# Editing a nanobody against Ena/VASP-like protein

The target is Ena/VASP-like protein, from a family that regulates actin filaments; this sequence may cover just one domain.

Target sequence: MLTHTLFLLLSVSSEQSICQARASVMVYDDASKKWVPIKPGQQGFSRINIYHNTANNTFRVVGVKLQDQQVVINYSIVKGLKYNQATPTFHQWRDARQVYGLNFASKEEATTFSNAMLFALNVLKKWGDGSF

Starting nanobody: EVQLVESGGGLVQTGDSLRLSCAASGSLSSLVMMAWFRQAPGKQRELVARVRKDGRTNYADFAKVRFTISRDTAKQTVYLQMSSLRPEDTAVYYCAVLLILKEYWGQGTQVTVSS

Structure prediction before any mutation:
């Protein structure tokens, strides 16, 4: 209990959640040409937050599996990230190594998440991140 | 809910100094940072200087030597001290405040620097 609580405080001490949404977290497997769970054997919904670190004006996507509270994604949002709303309930982005996908539980949750992501990207573009 | 009022702009000559002020009304309890932006005719709006809640500052390259951002937290006011002004500094200067999930902008104040 105390160790878990301290870990959470250290992990988010300067951060505020700016949205929550339920989604399955997927990556595109180039070898099989299929979307697969980001963690092997971890199908199902996660609670996905975008955290805003107000001390240095950075953002990250953190997904925690609903059933066991394991972190399945912890992704720093970089300036210039191209966020694609491929369908009303499936959104994706890529970096040099992987293509990430979120399969949202509902259209409403997808919209909530995308609005926060677009806000974060706009802020990074206009105001700069902590390295400015 | 936050309102920003800029003042201090005007017409000045090359080499002059100006101090811009921006007073914020409303709650800044979720403040991330305050900043000055500018937009010259035909150009995109650009960041001039920013100050974080903890007081740390950052400047655009063109501003590092000649401009100073500061704030008075008790008055919820941010300042831009501009020195050695040049014609290329001619722009509308905007005060802005970034809170969590919200940004607020002033109406802007015109700064015109003549030869």
């Amino acid at each position: 209990m105390l160790t878990h609580t301290l870990f959470l405080l250290l992990s988010v001490s300067s951060e505020q959640s700016i949205c929550q949404a339920r989604a399955s977290v997927m990556v595109y497997d180039d070898a099989s040409k299929k979307w697969v769970p980001i963690k092997p054997g971890q199908q199902g919904f996660s609670r996905i937050n975008i955290y805003h670190n107000t001390a240095n004006n950075t953002f990250r996507v953190v997904g925690v599996k609903l059933q066991d509270q394991q972190v399945v994604i912890n992704y720093s949002i970089v300036k210039g990230l191209k966020y694609n709303q491929a369908t009303p309930t499936f959104h994706q982005w890529r970096d040099a190594r992987q293509v990430y996908g979120l399969n949202f539980a509902s259209k409403e949750e997808a919209t909530t998440f995308s609005n926060a992501m677009l806000f974060a990207l706009n802020v990074l573009k206009k105001w700069g991140d902590g390295s400015f | 809910e936050v309102q920003l009022v800029e003042s201090g702009g005007g017409l000045v000559q090359t080499g002059d100094s100006l101090r811009l002020s921006c007073a914020a009304s409303g709650s800044l309890s979720s403040l991330v940072m305050m900043a000055w932006f500018r937009q010259a005719p035909g150009k995109q709006r650009e960041l001039v200087a920013r100050v974080r809640k903890d007081g740390r500052t950052n400047y655009a390259d063109f501003a590092k030597v000649r401009f100073t951002i500061s704030r008075d937290t008790a008055k919820q006011t941010v300042y831009l001290q501009m020195s050695s002004l040049r014609p290329e500094d001619t722009a509308v200067y905007y005060c802005a405040v970034l809170l969590i999930l919200k940004e607020y902008w002033g109406q802007g104040t015109q700064v015109t620097v003549s030869s």

The target's site includes helical Phe119, Val123, Lys126 and Trp127, strand residues Gln16, Ile18, His52 and Asn57, and loops around Ala55 and Phe132. Numbering is sequential along each chain, rather than by antibody convention. All structures and outcomes here are computed, not measured.

Each candidate edits the working design, the best nanobody so far, and is compared with it.

## Val32Glu and Val97Phe

What follows from a charge in CDR1 and a ring in CDR3?

Prediction: Binding is greatly reduced, with no reliable pose. Binder Val32 lies against target His52 and Thr54, while Val97 grazes target Trp127. Buried charge or added bulk could be responsible.

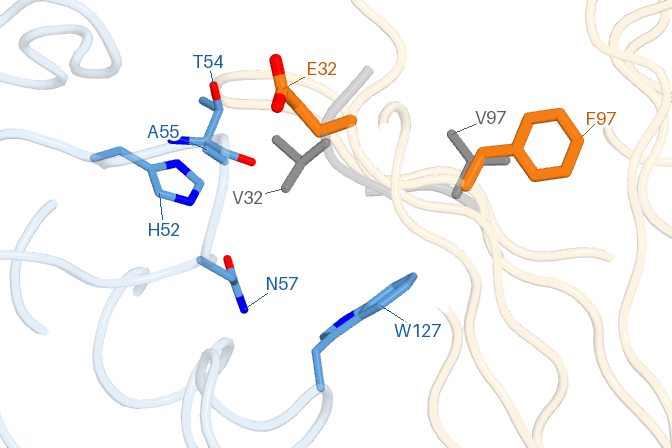
Val32Glu and Val97Phe overlaid on the earlier pose near target His52, Thr54 and Trp127, with old side chains gray, new ones orange and target residues blue. Only one of the repeated predictions is pictured each time, with dashes for its possible hydrogen bonds; only those that persist from model to model count as bonds in the text.

## Leu98Asn and Lys102Val

How does CDR3 take this exchange of polarity?

Prediction: Binding is sharply reduced, and the pose becomes uncertain. Binder Leu98 covers target Val123 and Trp127, a nonpolar patch that probably suits asparagine poorly. Lys102 only brushes target Phe119, but its edit may contribute.

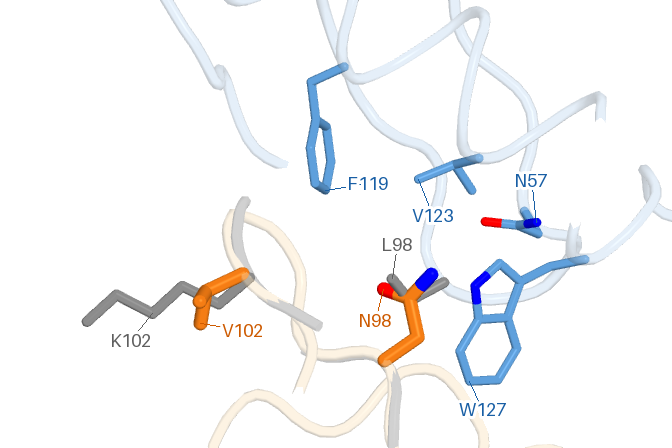
Leu98Asn and Lys102Val overlaid on the earlier pose near target Phe119, Val123 and Trp127.

## Arg52Phe

Can a ring replace this CDR2 arginine?

Prediction: Binding is improved, and the edit enters the working design. The arginine's hydrogen bonds to the backbone of target Ala55 and Gly130 give way to packing against target Ala55 and Asn56. Binder Arg56 now bonds to that Ala55 backbone. An uncharged residue may sit more easily here.

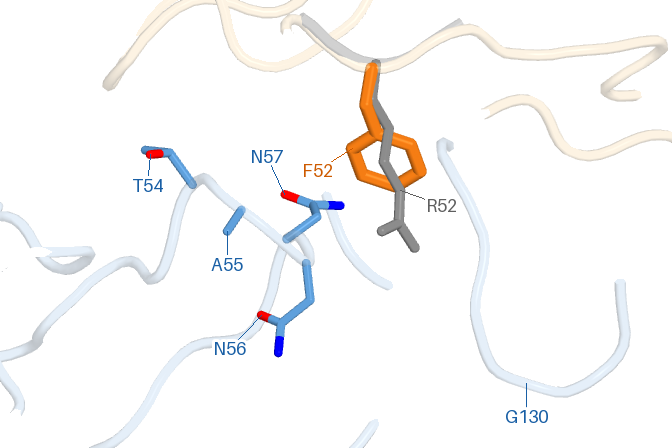
Arg52Phe beside target Ala55, Asn56 and Gly130.

## Asn58Gly and Leu101Gly

What if CDR2 and CDR3 each lose a side chain?

Prediction: Binding is improved, so both edits carry forward. Binder Asn58 rests on target Phe132, and Leu101 on target Ile18 and Phe119; the glycines hardly reach them. However, binder Phe52 gains target Asn57, while Leu98 and Ile100 gain target His52. The loops may settle closer, though neither edit can be credited alone.

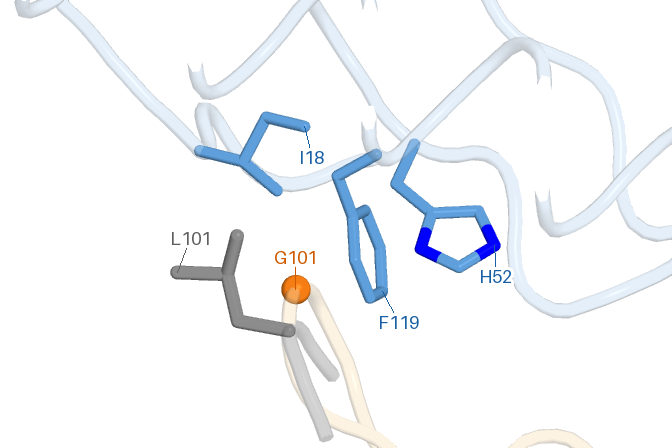
Leu101Gly beside target Ile18, His52 and Phe119.

## Glu103Arg

What does reversing this CDR3 charge do?

Prediction: Binding is greatly reduced, leaving no dependable pose. Binder Glu103 forms a salt bridge with target Lys126 and a hydrogen bond to target Trp127. Arginine would forfeit the bridge and probably repel the lysine.

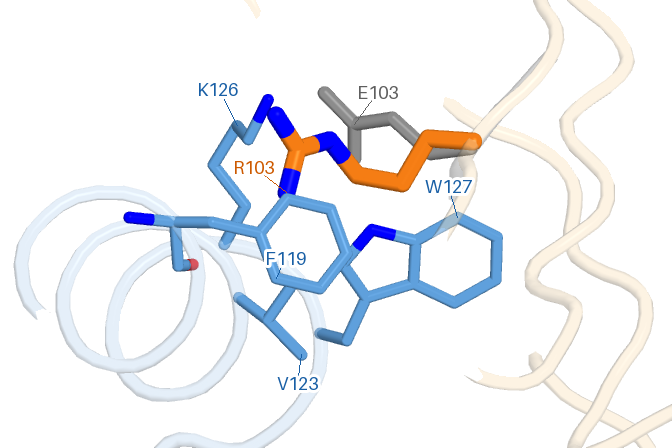
Glu103Arg overlaid on the earlier pose near target Lys126 and Trp127.

## Ala35Ser

How does an added hydroxyl fare in CDR1?

Prediction: Binding is reduced. Both residues touch target Trp127, and binder Val32 and Leu47 even gain contact with target His52 and Phe132, respectively. The contacts leave the decline unexplained; burying a hydroxyl may be costly.

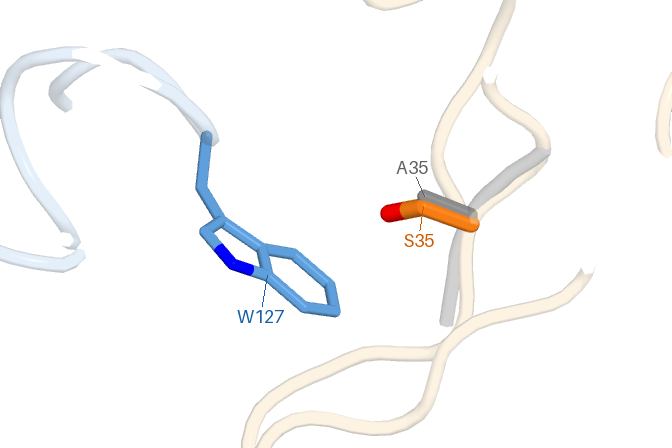
Ala35Ser beside target Trp127.

## Gly101Trp

What happens with a large ring at this CDR3 position?

Prediction: The candidate's binding is reduced. Unlike glycine, tryptophan packs against target Ile18, Ala116 and Phe119, and binder Arg50 gains a backbone bond to target Gly128. But binder Leu98 loses target His52, suggesting that the bulk displaces the loop.

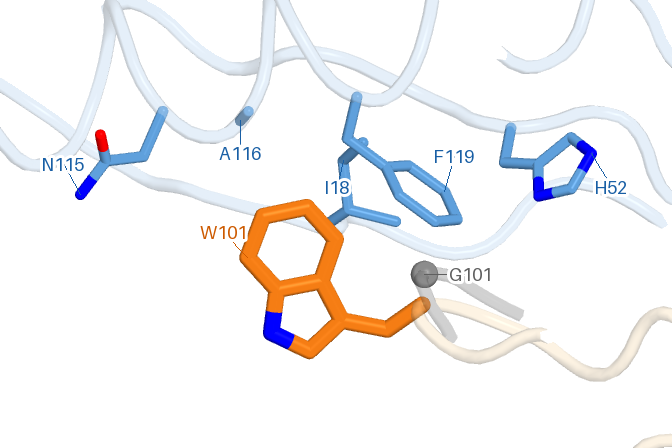
Gly101Trp beside target Ile18, Ala116 and Phe119.

## Met33Val and Gly101Glu

How do a shorter CDR1 residue and an acidic CDR3 residue combine?

Prediction: Binding is heavily reduced, with no trustworthy pose. Binder Met33 spans target Asn57 and Trp127, which valine may not manage. Glutamate would bring charge near nonpolar target Ile18 and Phe119. Either could matter.

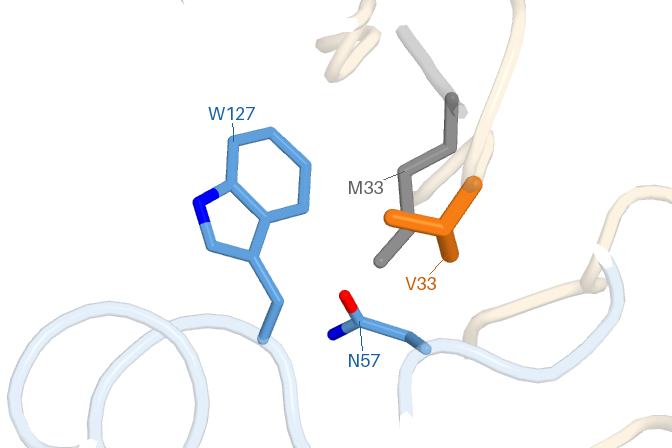
Met33Val beside target Asn57 and Trp127.

## Ile100Thr

Can this CDR3 position be polar?

Prediction: Binding is essentially unchanged, and the working design keeps isoleucine. Threonine retains packing on target Gln16 and His52, loses target Thr54, and adds a hydrogen bond to that glutamine. The trade appears even.

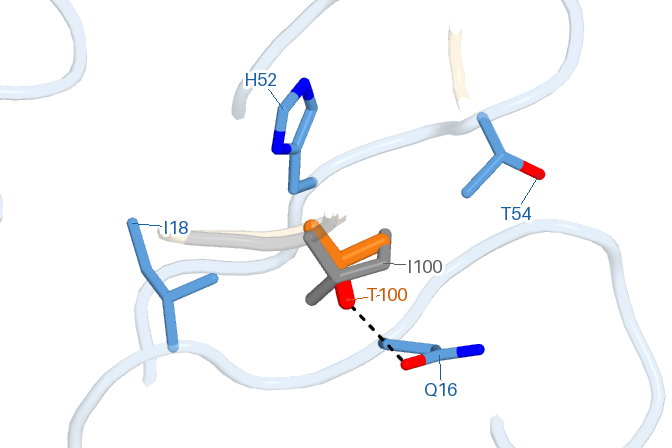
Ile100Thr beside target Gln16, His52 and Thr54.

## Leu98Tyr and Leu99Pro

What do tyrosine and proline do to CDR3?

Prediction: Binding is greatly reduced, and the pose is unresolved. Binder Leu98 fits among target His52, Val123 and Trp127, where tyrosine may be too large. Leu99 only skims that histidine, but proline could distort the loop.

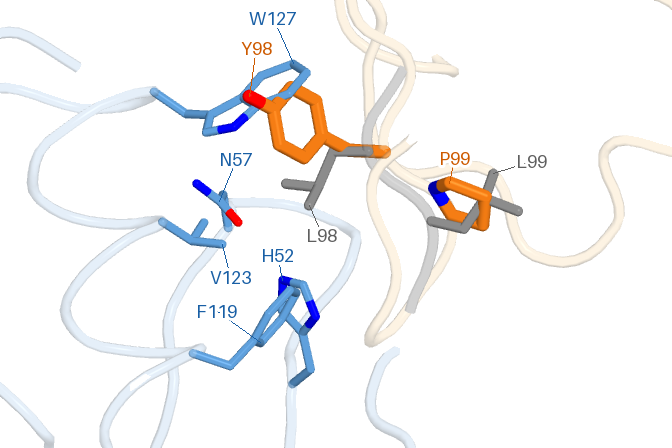
Leu98Tyr and Leu99Pro overlaid on the earlier pose near target His52, Val123 and Trp127.

## Phe52Ala

How much does the CDR2 ring contribute?

Prediction: Binding is about unchanged, and phenylalanine stays. Alanine gives up target Ala55, Asn56 and Asn57 but keeps target Phe132, while binder Arg50 gains a backbone bond to target Ser131. The earlier improvement may therefore owe more to removing arginine than to adding a ring.

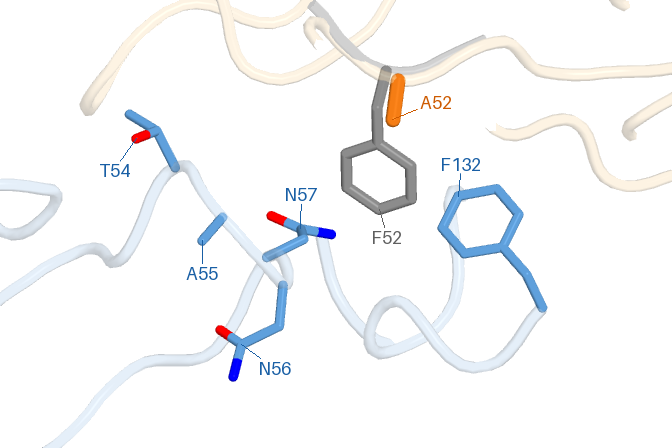
Phe52Ala beside target Ala55, Asn56, Asn57 and Phe132.

## Arg56Gln and Gly101Ser

What comes of neutral polar replacements in CDR2 and CDR3?

Prediction: Binding is reduced. Glutamine loses binder Arg56's bond to the target Ala55 backbone, serine only grazes target Phe119, and binder Leu98 leaves target His52. These losses seem to outweigh new contacts from binder Leu47 to target Trp127 and binder Arg50 to target Gly128. The edits' separate effects are unknown.

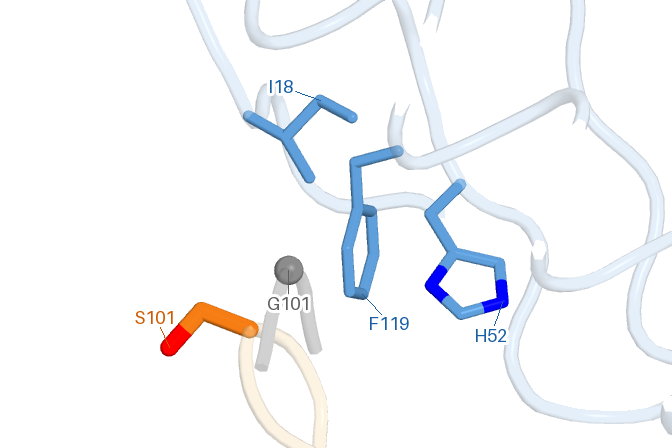
Gly101Ser beside target Ile18, His52 and Phe119.

## Leu98Arg

Can arginine take this CDR3 leucine's place?

Prediction: Binding is strongly reduced. Arginine keeps target Trp127 but loses target His52 and Val123. Binder Ile100 also leaves the histidine, although Glu103 gains packing on the tryptophan. This spot probably favors a compact nonpolar side chain.

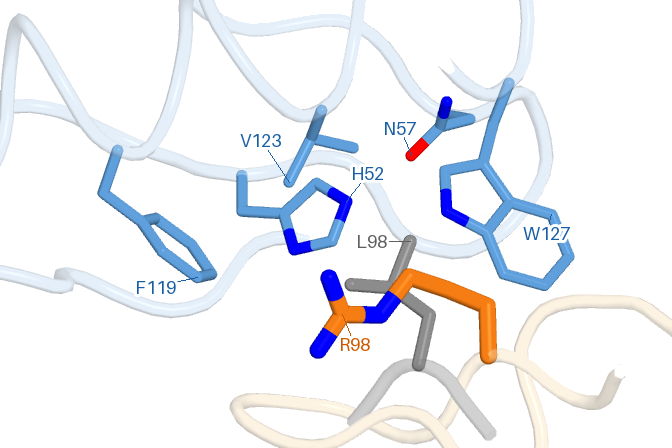
Leu98Arg beside target His52, Val123 and Trp127.

## Met34Leu and Glu103Ser

What if a nonpolar CDR1 swap accompanies a neutralized CDR3 acid?

Prediction: Binding is greatly reduced, without a credible pose. Binder Met34 scarcely meets target Trp127, whereas serine cannot reproduce Glu103's salt bridge to target Lys126. The latter is the likelier cause, though it is not isolated.

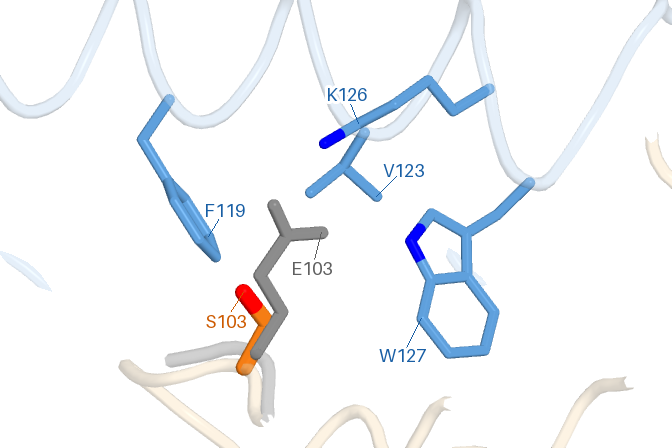
Glu103Ser overlaid on the earlier pose near target Lys126 and Trp127.

## Arg50Tyr

Can tyrosine stand in for this CDR2 arginine?

Prediction: Binding is sharply reduced, and no convincing pose emerges. Binder Arg50 hydrogen-bonds to the target Trp127 backbone while lying against target Phe132. A rigid ring probably cannot do both.

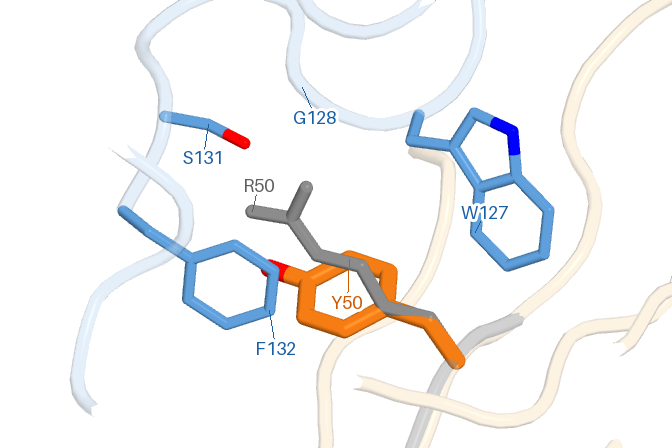
Arg50Tyr overlaid on the earlier pose near target Trp127 and Phe132.

## Glu103Leu

How does a nonpolar residue fare at this CDR3 position?

Prediction: Binding is greatly reduced, with the pose in doubt. Leucine's side chain offers neither the salt bridge to target Lys126 nor the hydrogen bond to target Trp127. Since it adds no repelling charge, the acid itself appears important.

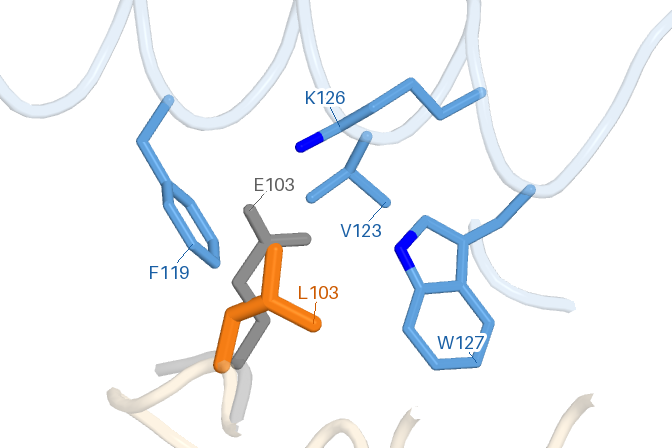
Glu103Leu overlaid on the earlier pose near target Lys126 and Trp127.

## Ala35Pro and Arg50Thr

What follows from proline in CDR1 and a shorter residue in CDR2?

Prediction: Binding is severely reduced, and no firm pose remains. Proline may disrupt the strand that holds binder Ala35 against target Trp127, and threonine probably lacks Arg50's reach to that residue's backbone. Either edit could suffice.

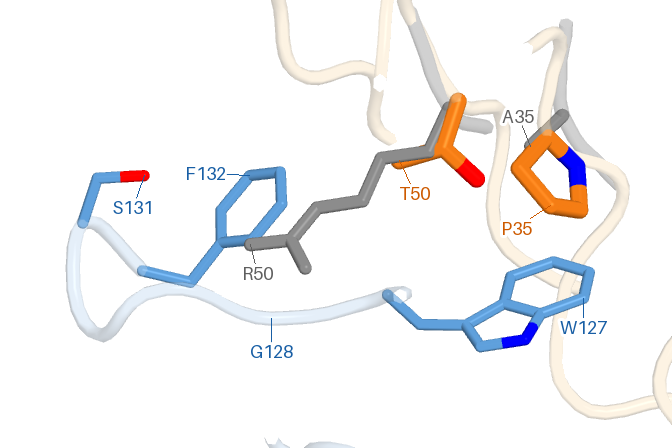
Ala35Pro and Arg50Thr overlaid on the earlier pose near target Trp127 and Phe132.

## What this target wants

The best design carries Arg52Phe, Asn58Gly and Leu101Gly. Its predicted binding is greatly improved over the start, and its modelled interface is confident.

Final nanobody: EVQLVESGGGLVQTGDSLRLSCAASGSLSSLVMMAWFRQAPGKQRELVARVFKDGRTGYADFAKVRFTISRDTAKQTVYLQMSSLRPEDTAVYYCAVLLIGKEYWGQGTQVTVSS

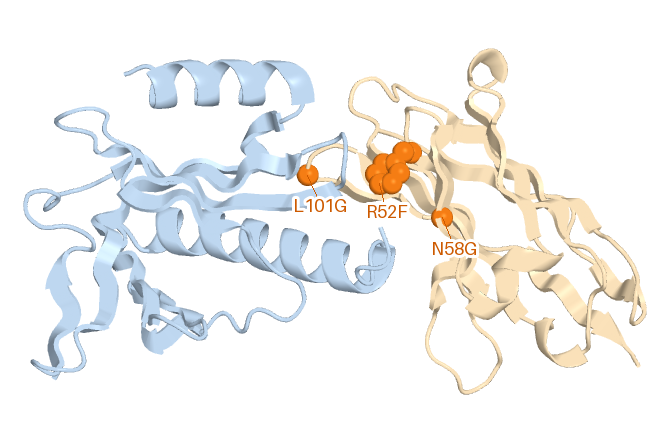
The final complex, target pale blue and binder pale orange, with side chains that differ from the start as orange spheres.

The predictions favor enclosing target Trp127 with nonpolar binder residues: Met33, Ala35, Ala96, Leu98 and framework Phe37. Leu98 also links target His52 and Val123. Around this core, they favor binder Glu103 paired with target Lys126, and binder Arg50 reaching the target Trp127 backbone.

There is more latitude at binder position 52, where phenylalanine or alanine serves, and at 100, which accepts isoleucine or threonine. Glycines at 58 and 101 are favored as a pair. The predictions argue against bulk at binder position 101, a hydroxyl at 35, positive charge at 98, and giving up either Arg50 or Glu103.